The surface this nanobody covers on its target, a MIP18 family-like domain-containing protein, is part helix and part loop. A helix near the C terminus presents a glutamate and several nonpolar side chains, followed by a terminal tryptophan. Beside it runs a loop bearing phenylalanine, proline and acidic residues.

Target sequence: MTDTADVKTQSVETHSALPPEETERLSTEIIAALKTVFDPEIPADIYELGLIYKVDIKDDRSVDVVMTLTTPNCPAAGELPTMVENAIASVPGVGVVSVNIVWEPQWTPDRMSDEARLVLNMW

Starting nanobody sequence: EVQLVESGGGLVQPGRSLTLSCAASGFTSSNIIYGWYRQAPGKQRELVAAIRDDRTGYADSVKGRFTISRDNAKNSIYLQMNSLRPEDTALYYCAAIDFDKLRKYWGQGTQVTVSS

Co-folded model of the target and the binder:
Amino acid sequence: MTDTADVKTQSVETHSALPPEETERLSTEIIAALKTVFDPEIPADIYELGLIYKVDIKDDRSVDVVMTLTTPNCPAAGELPTMVENAIASVPGVGVVSVNIVWEPQWTPDRMSDEARLVLNMW
Amino acid sequence: EVQLVESGGGLVQPGRSLTLSCAASGFTSSNIIYGWYRQAPGKQRELVAAIRDDRTGYADSVKGRFTISRDNAKNSIYLQMNSLRPEDTALYYCAAIDFDKLRKYWGQGTQVTVSS
């Protein structure tokens, strides 16, 4: 059994040679951009839902995103990666954005933030 | 064009009350949650209160002190803030989360400062 703590938390990894201040700015602004992207099935943004598993900012300013969907048959499977790419690409200084959908670990409601839970309780 | 325009911020003493107002216009969707967020210096923006039709929700830090309400006739959303504390000092934003269009809309913010 492999225990990978990274698969249950949303994280922005800065393994690049960029200056620490620039990587922090990119991380902050990328997170803000992700909070503008909504799941069309659940009335919350994908960051508050916990759908973003990893964001990796590379030396050339390219950004690799690992994310999931709430179900494997989600109708948004074709649209959501493009929306994420567009949102992150709008951050100044970001290069090429690559979004990868994964199904392991499977998303569960335990990944939602308090904000997402509050919003869903009003639905 | 959709707009959210906040008003009512200012400087108040601890323990006093303040009402924030948000004029909403141009929204045509039926699945909208209106809310108030706040951002204190050095902190992340946080949802404080939200309203959808007659349902309301509050962050734990403001329950019992803040009340969100909506006047559909005026297209306005209000945040009544009672028993204000210095830690309530923040820039307060009106927001609309439009689930038909899959967008968040933000106002420009109104500053609330709680200080002697």

All structures and binding changes here are computed predictions, not bench measurements. Numbering is sequential along each chain and follows no antibody scheme. Each variant is made from, and compared with, the working design, meaning the best sequence so far.

The first mutation, I33Y, replaces a CDR1 isoleucine that rests against the target's Val119, Met122 and Trp123. Note on I33Y: predicted affinity weakens sharply. The variant has no reliable bound pose, so there are no new contacts to explain the loss.

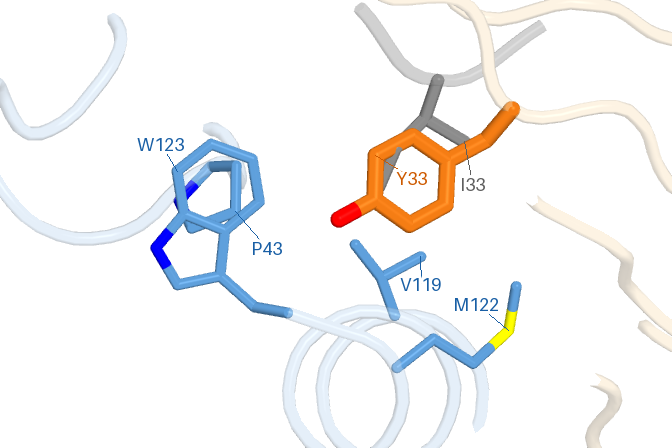
I33Y near target Pro43, Val119, Met122 and Trp123, with the old side chain gray, the new one orange and target residues blue. Each close-up shows one of several predicted models, with close polar atoms joined by dashes; the description keeps to bonds found in a majority of the models.

K104G removes a CDR3 lysine that lies against target Phe38 and forms salt bridges with Asp45 and Glu115. With the working design as the baseline, it greatly lowers predicted affinity. The complex cannot be placed with confidence. Glycine offers neither charge nor packing surface, and may also loosen the loop.

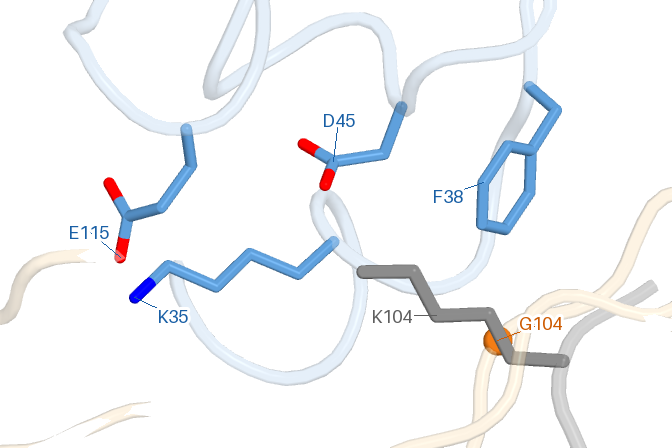
K104G with target Lys35, Phe38, Asp45 and Glu115.

L102I swaps the CDR3 leucine on target Phe38 for its isomer. I'd call it a heavy loser for predicted binding. No dependable pose emerges. Since the side chain stays nonpolar, shape is the likely issue: isoleucine branches closer to the backbone.

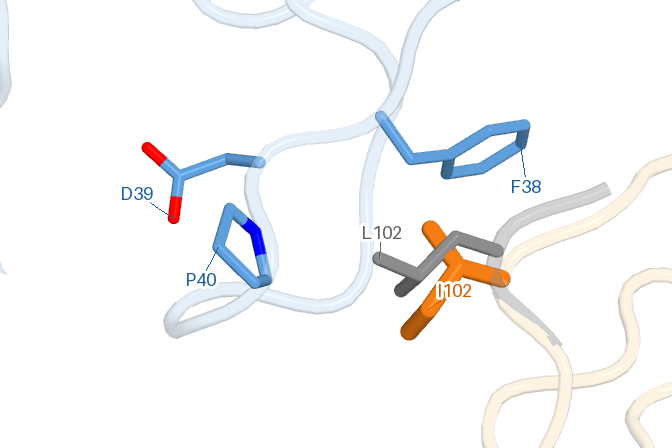
L102I overlaid on the earlier design's pose, with target Phe38, Asp39 and Pro40.

Y58R puts arginine in place of a CDR2 tyrosine that only grazes target Leu118. In this variant, modelled recognition of the target is poorer. Its placement is uncertain, and so light a contact explains little. The ring may help support the nanobody's own surface.

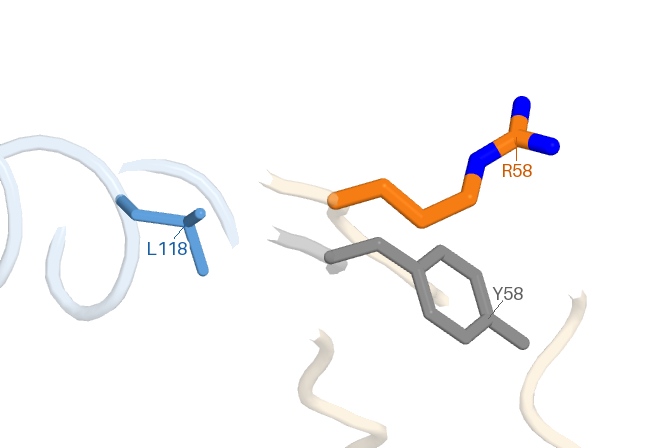
Y58R beside target Leu118.

R55S shortens a CDR2 arginine that leans on target Met122 and hydrogen bonds to the backbone of Met122 and Trp123. Note on R55S: predicted affinity stays about as it is. Serine just brushes Met122, and the nanobody's Ile33 also loses its packing on that residue. The arginine's hydrogen bonds appear dispensable, but with no gain the working design keeps Arg55.

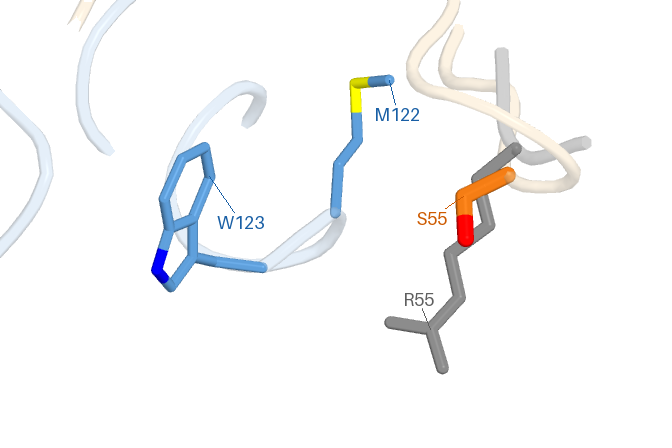
R55S with target Met122 and Trp123.

I51F enlarges a CDR2 isoleucine in marginal contact with target Met122. Against the working design, it lowers computed affinity. The binding geometry is unresolved. This position usually points into a nanobody's core, so a phenyl ring might disturb the base of CDR2.

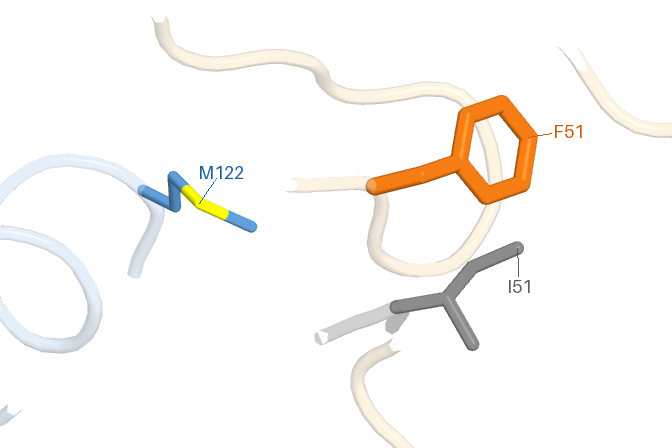
I51F beside target Met122.

R55H returns to the arginine that contacts target Met122 and bonds to the backbone there and at Trp123. I'd call this one a loser for predicted binding, by a wide margin. There is no trustworthy pose. Because serine is tolerated, losing arginine cannot be the whole reason; histidine's rigid ring may fit the site poorly.

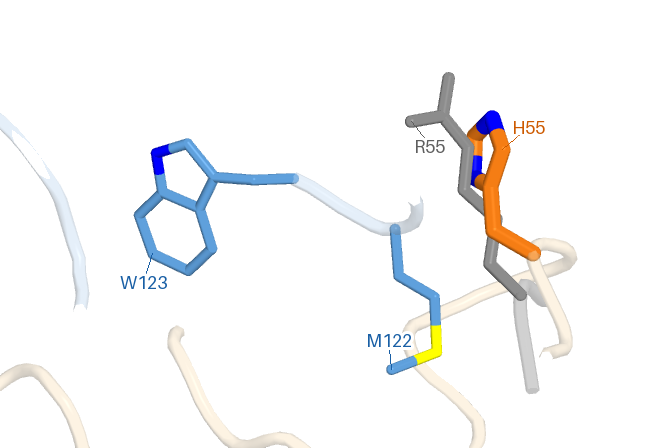
R55H with target Met122 and Trp123.

N31D turns a CDR1 asparagine that sits against target Trp123 into an acid of similar size. Predicted recognition is far poorer in this variant, with no settled binding mode. Charge is a plausible cause: Trp123 ends the target chain shown, and its terminal carboxylate could repel an aspartate.

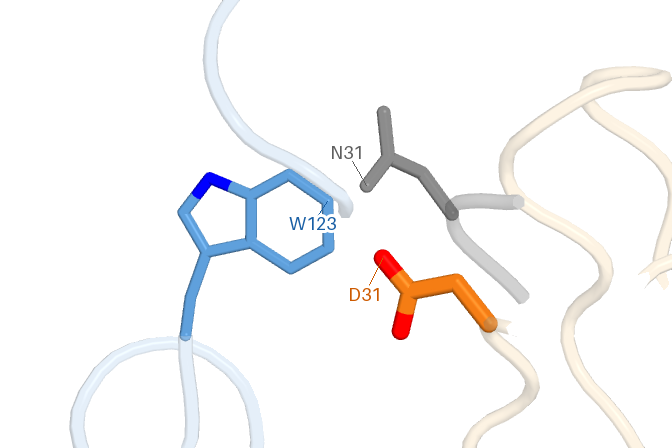
N31D beside target Trp123.

F99M changes the CDR3 phenylalanine nestled among target Phe38, Pro43, Val119 and Trp123. Note on F99M: expected affinity falls steeply. The modelled complex is unreliable. A broad, rigid ring probably links the target's loop and C-terminal region in a way that slender, flexible methionine cannot.

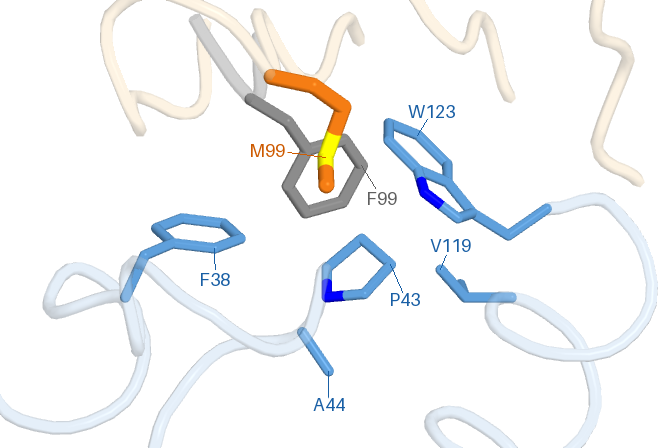
F99M overlaid on the earlier design's pose, with target Phe38, Pro43, Ala44, Val119 and Trp123.

T56V trades a hydroxyl for a methyl on a CDR2 threonine that skims target Met122. It keeps predicted affinity near the working design's baseline. Valine makes the same faint contact, suggesting that the hydroxyl matters little here. The mutation is not carried forward.

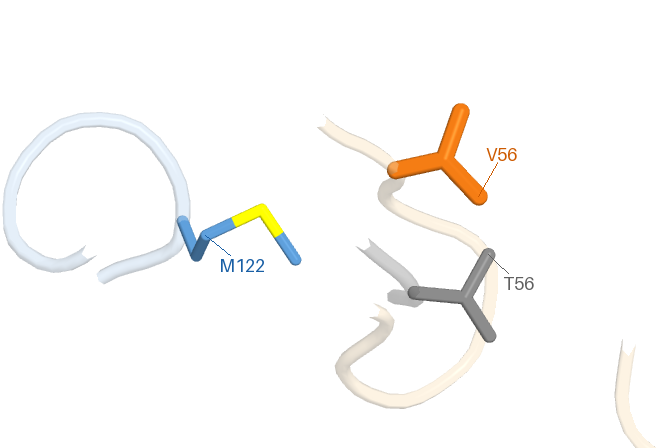
T56V beside target Met122.

R52K alters a CDR2 arginine that lies along target Met122 and Trp123 and hydrogen bonds to the Met122 backbone. I'd call it a major loser for modelled binding. No convincing pose results. Positive charge alone seems insufficient, and arginine's reach and flat guanidinium group may be what this site needs.

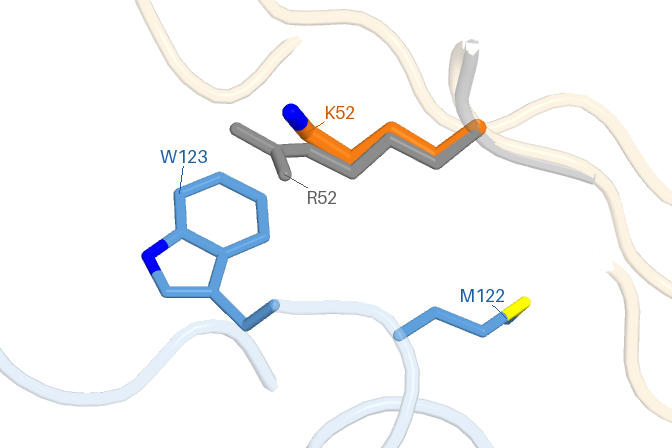
R52K overlaid on the earlier design's pose, with target Met122 and Trp123.

L102R gives a longer, charged side chain to the CDR3 position where leucine meets target Phe38. In this variant, predicted recognition is better. Arginine retains the Phe38 contact, packs against target Pro40 and hydrogen bonds to its backbone. Its aliphatic stem probably stands in for leucine while its tip reaches a carbonyl. L102R enters the working design.

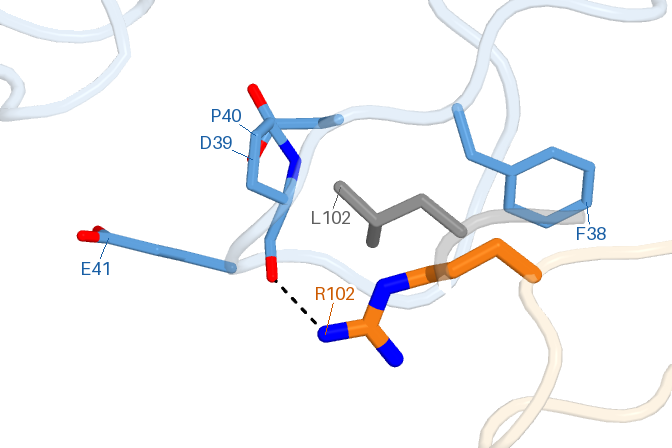
L102R with target Phe38, Asp39, Pro40 and Glu41.

I33Y is now made with Arg102 present, again replacing the isoleucine on target Val119, Met122 and Trp123. Note on I33Y in this background: predicted affinity improves greatly. Tyrosine covers the same residues. Elsewhere, nanobody Asn31 gains a hydrogen bond to target Trp123 and nanobody Phe99 gains packing on target Ala44, while nanobody Lys104 loses its salt bridge to target Glu115.

The same mutation was very costly alongside Leu102, so its effect depends on position 102. Perhaps Arg102 steadies the complex enough for the interface to adjust around the larger ring. The working design now carries L102R and I33Y.

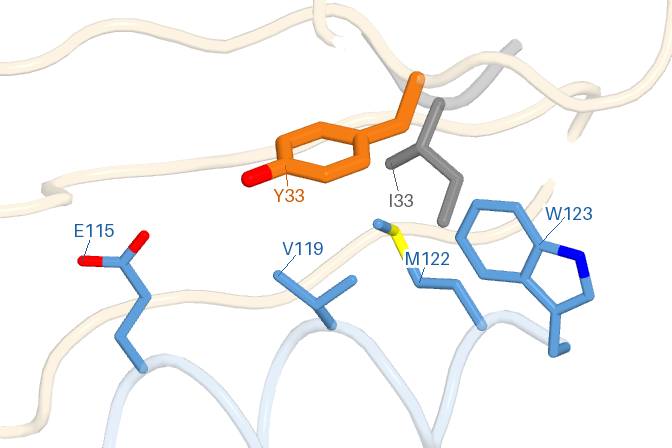
I33Y with target Glu115, Val119, Met122 and Trp123.

A50F adds a ring to the CDR2 alanine that abuts target Met122. With the updated working design as the baseline, predicted affinity drops a long way. The pose is indeterminate. Alanine likely leaves room for the methionine, and phenylalanine would compete for that space.

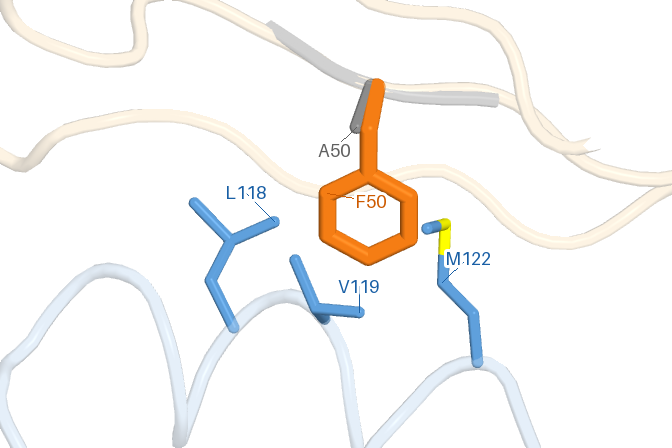
A50F overlaid on the earlier design's pose, with target Leu118, Val119 and Met122.

R52K is repeated in this background, where the arginine still touches target Met122 and Trp123 and bonds to the Met122 backbone. I'd again call it a heavy loser for predicted binding. No credible complex forms in the prediction. The same result in both backgrounds strengthens the inference that arginine's geometry matters.

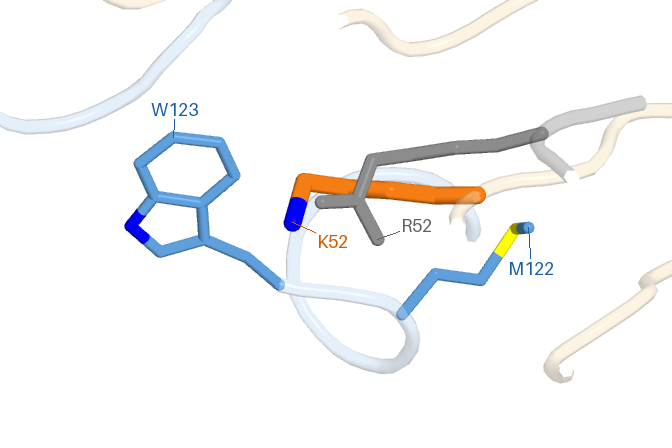
R52K with target Met122 and Trp123.

Y33W exchanges the CDR1 tyrosine over target Val119, Met122 and Trp123 for tryptophan. Computed recognition is much poorer in this variant, and its contacts cannot be read reliably. The fused rings may be too wide for a site that can accommodate tyrosine when Arg102 is present.

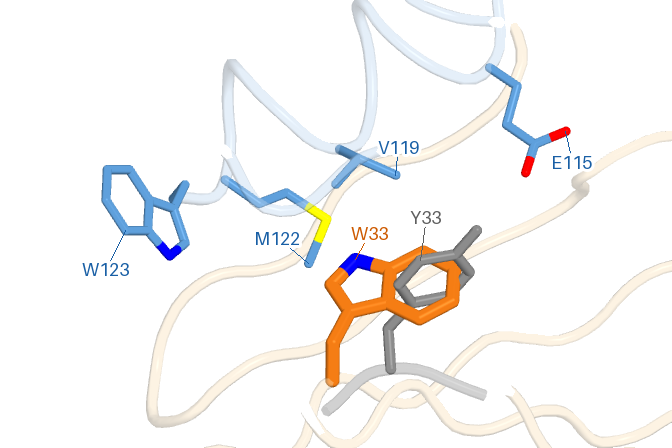
Y33W with target Glu115, Val119, Met122 and Trp123.

G57Y places an aromatic side chain on a CDR2 glycine that lightly touches target Leu118 and Met122. Note on G57Y: predicted affinity is severely weakened. The nanobody has no well-defined position on the target. Either space is short here, or the backbone may need a conformation that favors glycine.

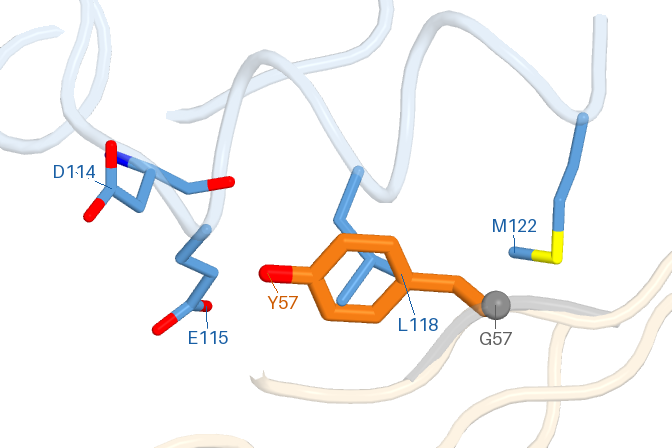
G57Y overlaid on the earlier design's pose, with target Asp114, Glu115, Leu118 and Met122.

R102W replaces the CDR3 arginine that rests on target Phe38 and hydrogen bonds to the Pro40 backbone. Relative to the working design, it lowers expected affinity drastically. The pose is again in doubt. Tryptophan probably cannot reproduce that bond, and together with isoleucine it suggests that nonpolar bulk alone does not suit this position.

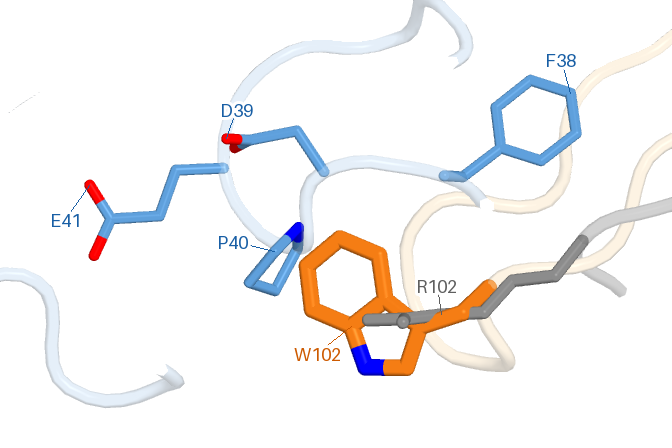
R102W with target Phe38, Asp39, Pro40 and Glu41.

G57A adds a methyl group to the CDR2 glycine at the edge of target Leu118 and Met122. I'd call it a loser for predicted binding, and a large one. No secure pose is found. With alanine as well as tyrosine disfavored, a very tight fit or a need for glycine's backbone freedom seems likely.

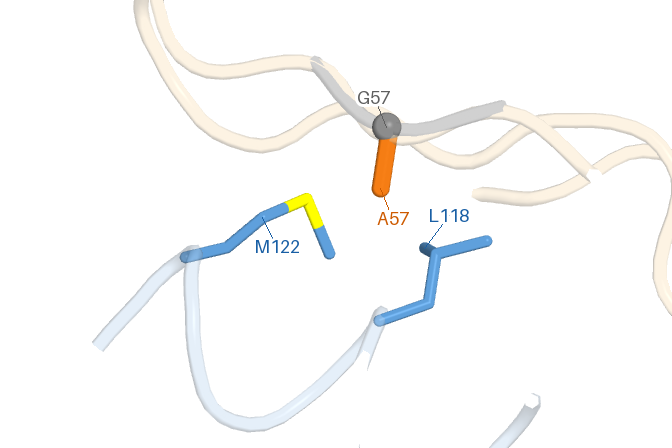
G57A overlaid on the earlier design's pose, with target Leu118 and Met122.

The best design overall carries I33Y and L102R. It is predicted to bind far better than the starting nanobody, and its interface is modelled with confidence.

Final nanobody sequence: EVQLVESGGGLVQPGRSLTLSCAASGFTSSNIYYGWYRQAPGKQRELVAAIRDDRTGYADSVKGRFTISRDNAKNSIYLQMNSLRPEDTALYYCAAIDFDKRRKYWGQGTQVTVSS

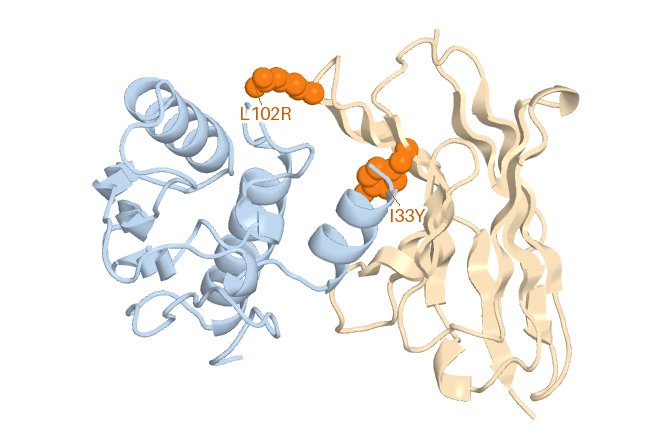
The whole final complex, with the target pale blue, the nanobody pale orange and the side chains changed by I33Y and L102R as orange spheres.

The predictions favor a binder that holds both the target's Phe38 loop and its C-terminal patch of Val119, Met122 and Trp123. On the loop side, the nanobody's Ile97, Phe99, Arg102 and Lys104 gather around target Phe38. Position 99 prefers an aromatic ring that also reaches target Trp123, and position 102 a long, flexible hydrogen bond donor for the backbone of target Pro40. Lysine suits position 104, where in the final model it pairs with target Asp45 and bonds to the backbone of target Lys35.

On the C-terminal side, the favored nanobody residues are a neutral asparagine at 31, arginine at 52 and tyrosine at 33, the last provided that Arg102 accompanies it. Framework Tyr37 and Leu47 contact target Glu115, though no variant tests them. Serine at 55 and valine at 56 are tolerated in the starting background.

The predictions argue against bulk at nanobody positions 50 and 51, replacing Gly57, tryptophan at 33 or 102, histidine at 55 and arginine at 58. They also caution against assuming that a similar side chain is a safe one: N31D, R52K, F99M and L102I each carry a large predicted cost.